User: How does a small helical protein grip a surface made mostly of nonpolar side chains, with polar and charged groups scattered among them? The target is a GST C-terminal domain-containing protein from Aphanomyces astaci, and the binder has 77 residues.

Target: MHSGFSALRDTCNNIVGLRIKLHSTDNAFAADLARLSALIKQGLTSFGGPFLAGPTFTAADAMYCPVAFRFQTYGISVADADVNAYFDRLRNLTLMQEWEQVALAEPYRIQKYEDVARQVGVVVSDLRKA

Starting binder: MLDNLKKAFRGIYRKDPELAERLLRAFFELYDPEAAREIAKAAAEPPDDEEKAKKFAVEQLRRASGLPFSSFRFFRR

Structure prediction before any mutation:
Amino acid sequence: MHSGFSALRDTCNNIVGLRIKLHSTDNAFAADLARLSALIKQGLTSFGGPFLAGPTFTAADAMYCPVAFRFQTYGISVADADVNAYFDRLRNLTLMQEWEQVALAEPYRIQKYEDVARQVGVVVSDLRKA
Amino acid sequence: MLDNLKKAFRGIYRKDPELAERLLRAFFELYDPEAAREIAKAAAEPPDDEEKAKKFAVEQLRRASGLPFSSFRFFRR
């Protein structure tokens, strides 16, 4: 039932405009965060940062940008400050900020994602324009 | 599909293939299988410079969010 990162995947969908306070998290969720944090930290440490494969942004970082925004929506942080800073760095890239503004203006809603978000937490704010 | 995603992580594969495999596996497990499949198609021709990698990230964000390609809709309004 739980394989790999399923707790994090199943709980936290990508809805960039919401800010959600999770009702609770369990040991599986915490284990997923810890495993993800260790992998990111190993890359940052081994390759010198500030990005996952070294000094420049690569496709590897691109694959993790959606995770960075999920952390923002659900108020997630890890214990490791360098890993939190890495995800913050991804979100603050100019093109990521520009994408975020386009996404905030999008009127389309995926009802399944909206429903799950409200099952797993309380919507603290909704930044979307439509 | 796996070969395409490995191309996205090639910079890490050259340095530490074990870490690259774990990051790739984490990617597969963090995403719904259908979303992962769509992203793998896009990775068939992975970006070869930093600015292209950032544009690639925008497309992955759109896919992961399930949003339509809304830029065309905004331009038509």

Reply: It has to cover the nonpolar surface closely while leaving buried polar groups with partners. All the structures and binding outcomes here are computed predictions, not measurements.

User: Does the binder variant Y31E with A53S outperform the starting design?

Reply: Yes, it is predicted to bind better and becomes the current lead. In a binder loop, Tyr31 rests on target Pro66 and hydrogen-bonds to the target backbone at Met63; glutamate trades these for a salt bridge with target Arg70. In helix 4, serine keeps alanine's contacts with target Phe57 and Thr58 and adds a hydrogen bond to the target backbone at Ala59. Either new polar pairing could account for the gain.

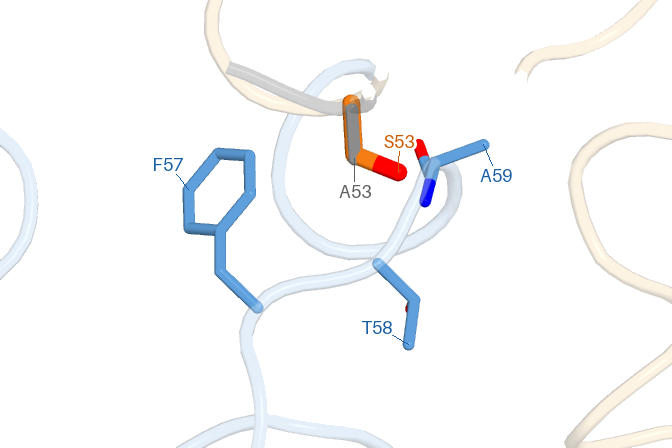
A53S beside target Phe57, Thr58 and Ala59, with the old side chain gray, the new one orange and target residues blue. Here and below, any dashes link polar atoms that lie close in one sampled model; the text goes by what most predictions agree on, which may be fewer bonds.

User: True or false: F9W with F72E binds less tightly than the current lead.

Reply: True, predicted binding is far weaker. Tryptophan in helix 1 meets the same target residues as phenylalanine, Ala60, Met63 and Tyr64, but binder Ala8 loses its backbone hydrogen bond to target Ala60, which suggests crowding. In helix 5, glutamate gives up the packing that binder Phe72 has against target Trp99 and Val102.

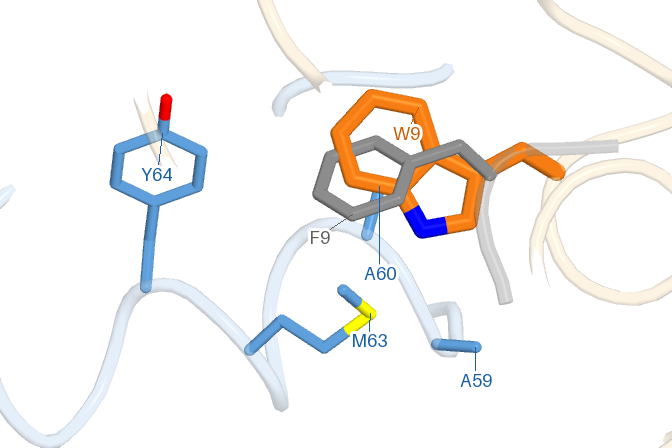
F9W beside target Ala59, Ala60, Met63 and Tyr64.

User: Would E29S with R62P count as affinity maturation?

Reply: No, it sharply erodes predicted affinity. Serine in helix 2 keeps glutamate's contacts and adds hydrogen bonds to the target backbone at Ser3 and Phe5. Binder position 62 only grazes target Trp99 either way, so the local contacts do not explain the loss. Proline lacks a backbone NH and may disrupt helix 4.

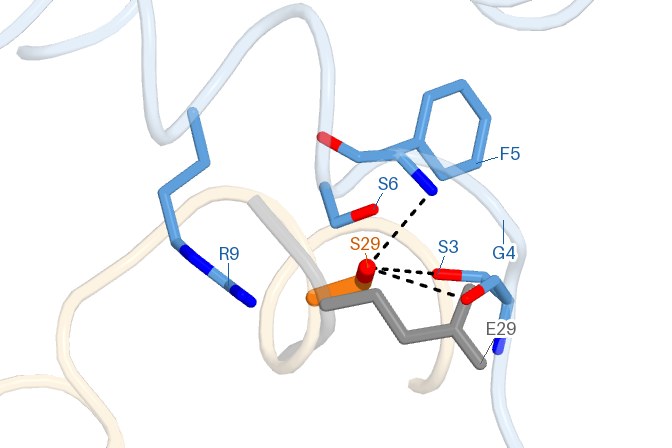
E29S beside target Ser3, Gly4, Phe5, Ser6 and Arg9.

User: Is I12T with S71D neutral for binding?

Reply: No, it is predicted to be detrimental. Binder Ile12, in helix 1, lies against target Phe47, Leu52, Ala53 and Ala60; the smaller, more polar threonine keeps only Phe47 and Ala53, probably underfilling this patch. Binder Ser71 merely brushes target Val102, and aspartate finds no lasting partner.

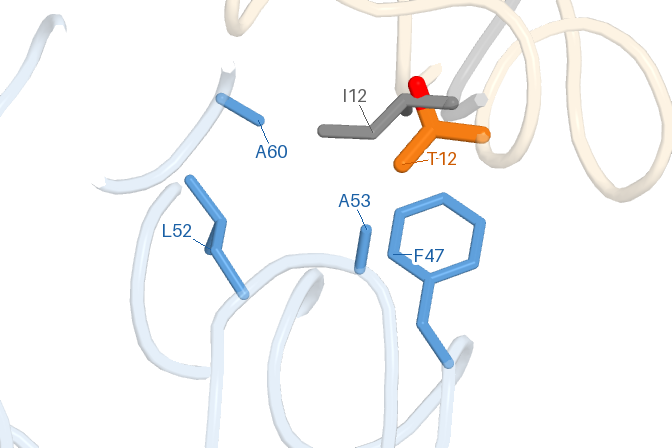
I12T beside target Phe47, Leu52, Ala53 and Ala60.

User: Is the variant with L23N, A26I and L30K likely to gain or lose affinity?

Reply: It is predicted to lose a great deal, with no reliable bound arrangement. In the current lead's helix 2, Leu23 sits against target Leu39, Leu52 and Tyr64, Ala26 against target Phe5, and Leu30 against target Phe5, Leu8 and Leu36. Adding an amide, extra bulk and a charge plausibly spoils this nonpolar face.

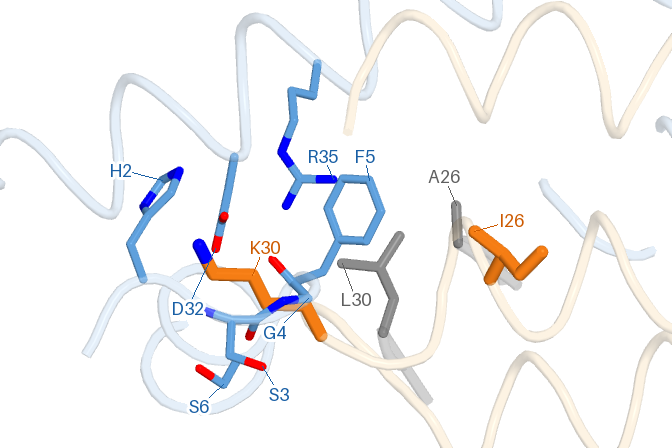
L30K and A26I laid onto the earlier design's pose, near target Gly4, Phe5, Asp32 and Arg35.

User: Does Q60I with S65N outperform the current lead?

Reply: Yes, it does in the prediction, and both substitutions are carried forward. Both replace helix 4 residues that hardly reach the target. Isoleucine settles against target Ala62, Met63 and Pro66, a nonpolar setting that should suit it better than glutamine. Asparagine contacts target Asn14 and Trp99 and hydrogen-bonds to the target backbone at Val16. Their separate contributions are unknown.

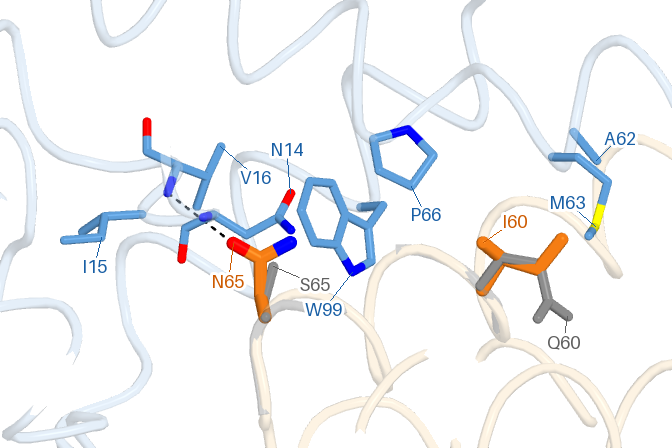
S65N and Q60I beside target Asn14, Val16, Ala62, Met63, Pro66 and Trp99.

User: True or false: combining I12F, E29T and N65M loosens binding.

Reply: True, and the predicted loss is large. Phenylalanine covers isoleucine's patch and reaches target Ala60, but binder Ala8 loses its hydrogen bond there. With threonine, the binder backbone no longer bonds to target Arg9. Methionine abandons the hydrogen bond to target Val16 and lies among target Cys65, Pro66, Phe69, Met96 and Trp99. The added nonpolar contact may come at the expense of fit.

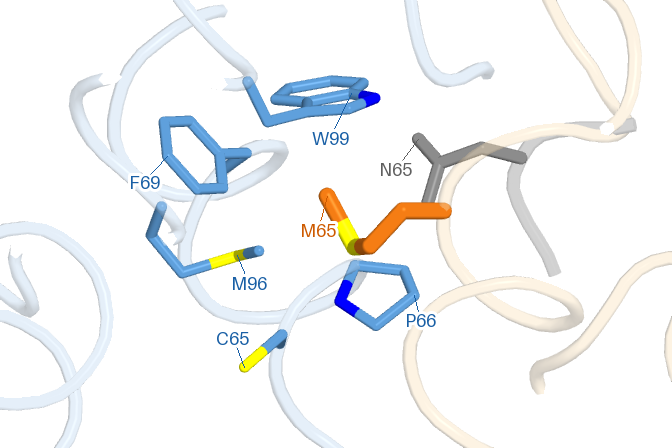
N65M, with the old binder laid onto the new pose, beside target Cys65, Pro66, Phe69, Met96 and Trp99.

User: Would R14E with A40L mature affinity?

Reply: No, predicted affinity stays about flat, so the current lead stays. Neither binder position, in helices 1 and 3, has a lasting target contact before or after, which probably explains the tolerance. Binder Ala8 again loses its hydrogen bond, so that loss alone need not be costly.

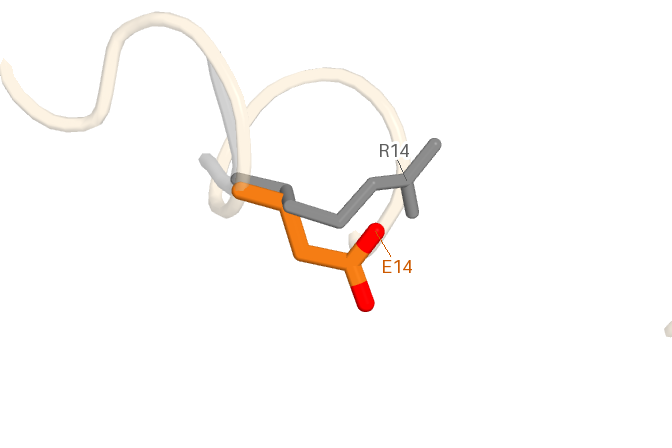
R14E, with no target residue close enough to be drawn.

User: Are E50D, K55E and F74L neutral together?

Reply: Yes, they are predicted to be roughly neutral and are not kept. In helix 4, the shorter aspartate loses glutamate's packing on target Thr56 and Phe57 but preserves the hydrogen bond to the latter's backbone. Binder position 55 only skims target Leu95 with either charge, and position 74 stays clear of the target.

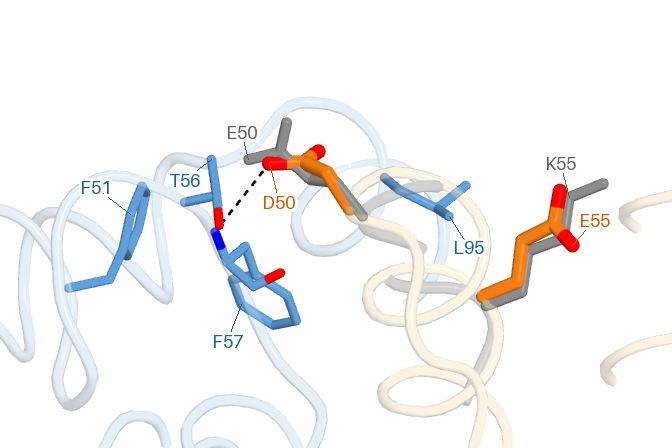
E50D and K55E beside target Phe51, Thr56, Phe57 and Leu95.

User: Should L19I with K54I gain or lose affinity?

Reply: Probably neither; predicted affinity holds, and the current lead is unchanged. In helix 2, isoleucine meets target Gln42 and Phe47 just as leucine does. In helix 4, it keeps lysine's contact with target Phe57 and adds target Leu95. Elsewhere binder Phe72 leaves target Trp99 and Val102, so gains and losses may cancel.

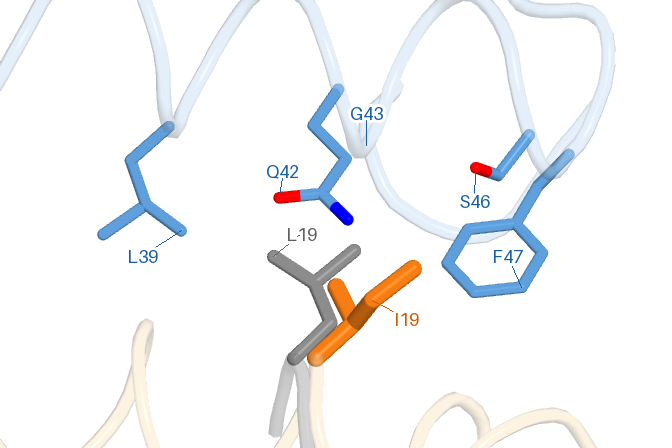
L19I beside target Leu39, Gln42, Gly43, Ser46 and Phe47.

User: Does the variant with E29Y, K54L and L67F outperform the current lead?

Reply: Yes, it is predicted to bind better and takes over as the current lead. In the loop after helix 4, phenylalanine keeps leucine's contacts with target Ala103 and Glu106 and extends to target Val16 and Trp99. Tyrosine stays on target Gly4 and Phe5, though the backbone bond to target Arg9 goes, and binder Leu54 stays on target Phe57. The ring's wider reach at position 67 is a plausible contributor, even as binder Asn65 loses its hydrogen bond.

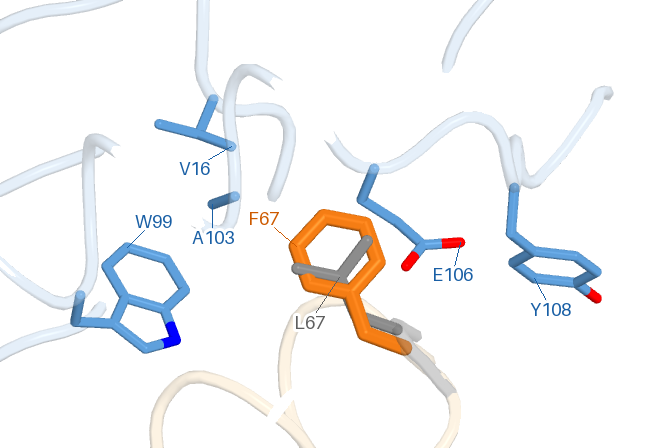
L67F beside target Val16, Trp99, Ala103, Glu106 and Tyr108.

User: True or false: L23D with E50A binds less tightly than the current lead.

Reply: True, far less tightly in the prediction, and the binder shifts position. Aspartate leaves the site formed by target Leu39, Leu52 and Tyr64 for a salt bridge with target Arg35. Alanine loses glutamate's hydrogen bond to target Phe57 and scarcely reaches it. Together with the L23N variant, this suggests that position 23 needs a nonpolar side chain.

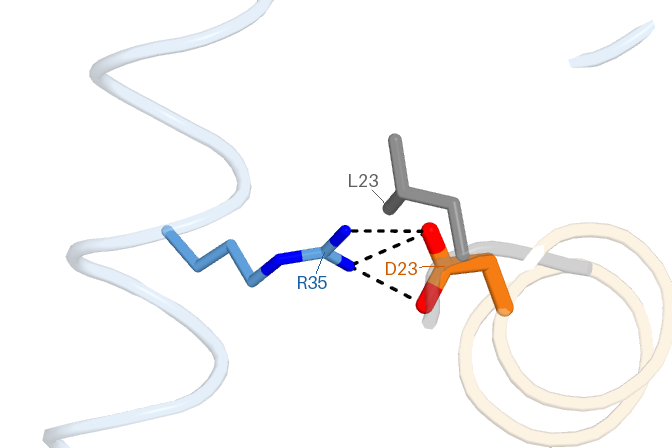
L23D, with the old binder laid onto the new pose, beside target Arg35.

User: Is P47F with F67L an affinity-maturing change?

Reply: No, predicted affinity falls steeply. Leucine loses the ring's contacts with target Val16, Trp99 and Ala103, touching target Glu106 and Tyr108. At binder position 47, phenylalanine meets target Ala59 as proline does, but may leave that loop less rigid.

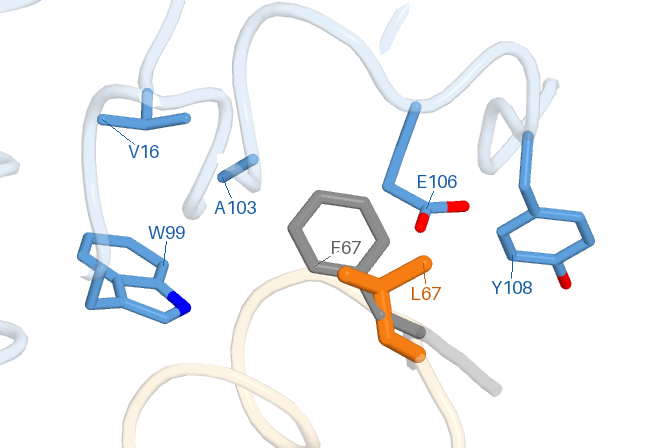
F67L beside target Val16, Trp99, Ala103, Glu106 and Tyr108.

User: Is I60L with F67L neutral?

Reply: No, it is predicted to weaken binding. Leucine at binder position 60 keeps target Met63 and gains Ala62 but loses Pro66. Leucine at position 67 retains only target Glu106. Both variants that remove the ring fare worse, which supports its value, although each carries another substitution.

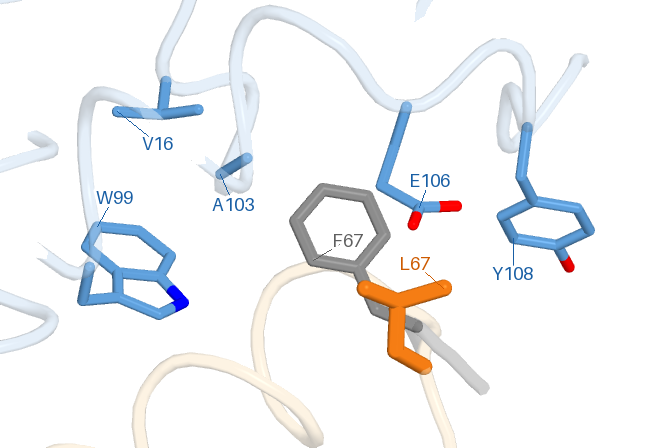
F67L near target Val16, Trp99, Ala103, Glu106 and Tyr108.

User: Is affinity likely to rise or fall with Y29E, A57V and G66K?

Reply: It is predicted to fall. Glutamate restores the backbone bond to target Arg9 but loses target Gly4. In helix 4, valine adds target Cys65 to alanine's contacts with target Phe57, Ala62 and Met96. Lysine in the following loop packs against target Ile110 and hydrogen-bonds to target Tyr113. These contacts offer no clear explanation; valine may crowd its site, or the loop may need glycine's flexibility.

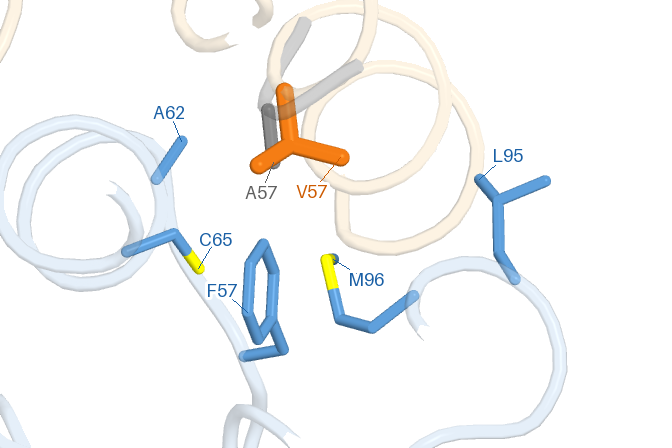
A57V beside target Phe57, Ala62, Cys65, Leu95 and Met96.

User: Does F56S with A64I outperform the current lead?

Reply: No, it is predicted to underperform by a wide margin. Binder Phe56, in helix 4, covers target Ala59, Ala62 and Met63, whereas serine just grazes Ala62, probably leaving a gap. Further along, isoleucine touches target Asn14 and Pro66, but the hydrogen bond from alanine's backbone to Asn14 is gone.

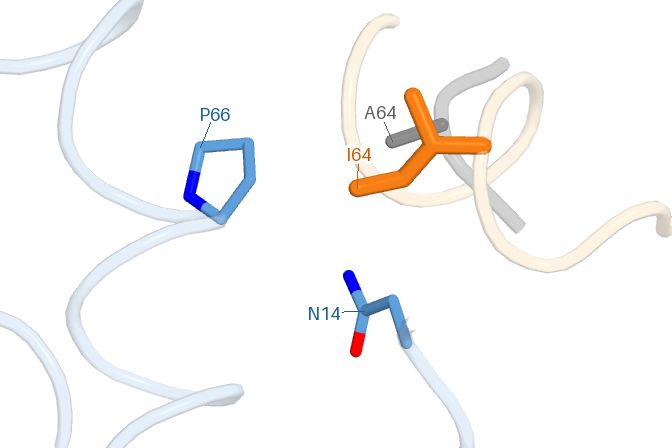
A64I beside target Asn14 and Pro66.

User: True or false: L5R with L19H weakens binding.

Reply: True, the predicted loss is severe, and no dependable complex emerges. In the current lead, Leu5 of helix 1 rests on target Met63, and Leu19 on target Gln42 and Phe47. Arginine and histidine are probably too polar for these sites, though either could be responsible.

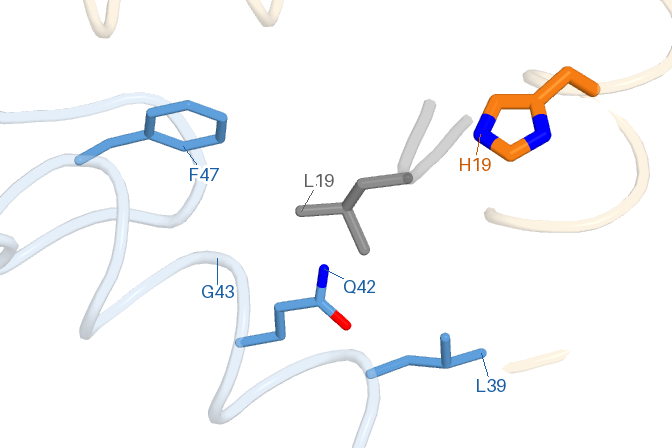
L19H laid onto the earlier design's pose, beside target Leu39, Gln42, Gly43 and Phe47.

User: Would L54W with A57Y mature affinity?

Reply: No, it greatly erodes predicted affinity. Tryptophan keeps target Phe57 and adds Leu95, much as isoleucine does there. Tyrosine loses alanine's place among target Phe57, Ala62 and Met96 and touches only target Ala59. Along with the A57V variant, this suggests little spare room at binder position 57.

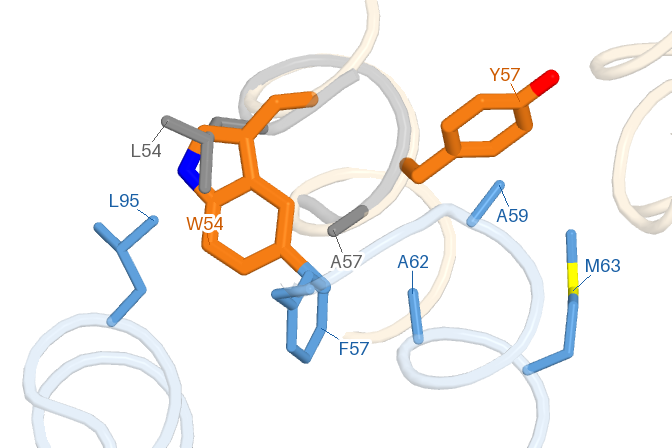
A57Y and L54W, with the old binder laid onto the new pose, beside target Phe57, Ala59, Ala62, Met63 and Leu95.

User: Which design is best overall, and what does this target want?

Reply: The best carries E29Y, Y31E, A53S, K54L, Q60I, S65N and L67F. It is predicted to bind far better than the starting design, with a confidently modelled interface.

Final binder: MLDNLKKAFRGIYRKDPELAERLLRAFFYLEDPEAAREIAKAAAEPPDDEEKSLKFAVEILRRANGFPFSSFRFFRR

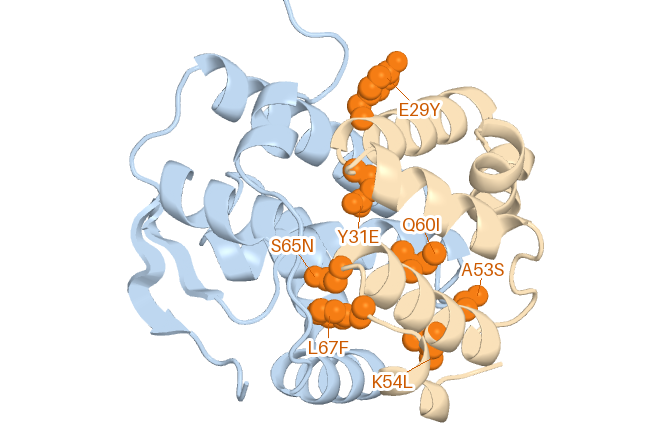
The whole final complex, with the target pale blue, the binder pale orange and the side chains that differ from the start as orange spheres.

Because the substitutions come in groups, lessons about single positions are inferences. The predictions favor a broad, closely fitted nonpolar face. Binder Leu5, Phe9, Phe56 and Ile60 surround target Met63. Binder Ile12, Leu19 and Leu23 cover the patch around target Phe47 and Leu52, and Tyr29 and Leu30 cover target Phe5. Binder Leu61, Phe67 and Phe72 gather around target Trp99, with an aromatic ring preferred at position 67.

They also favor polar side chains that have a partner: binder Glu31 with target Arg70, Ser53 with the target backbone at Ala59, and an acidic residue at position 50 with the target backbone at Phe57.

They disfavor polar or charged replacements in the nonpolar face, larger side chains at binder positions 9, 12, 57 and 64, and proline within helix 4. Above all, the predictions favor side chains that match the size and polarity of their site.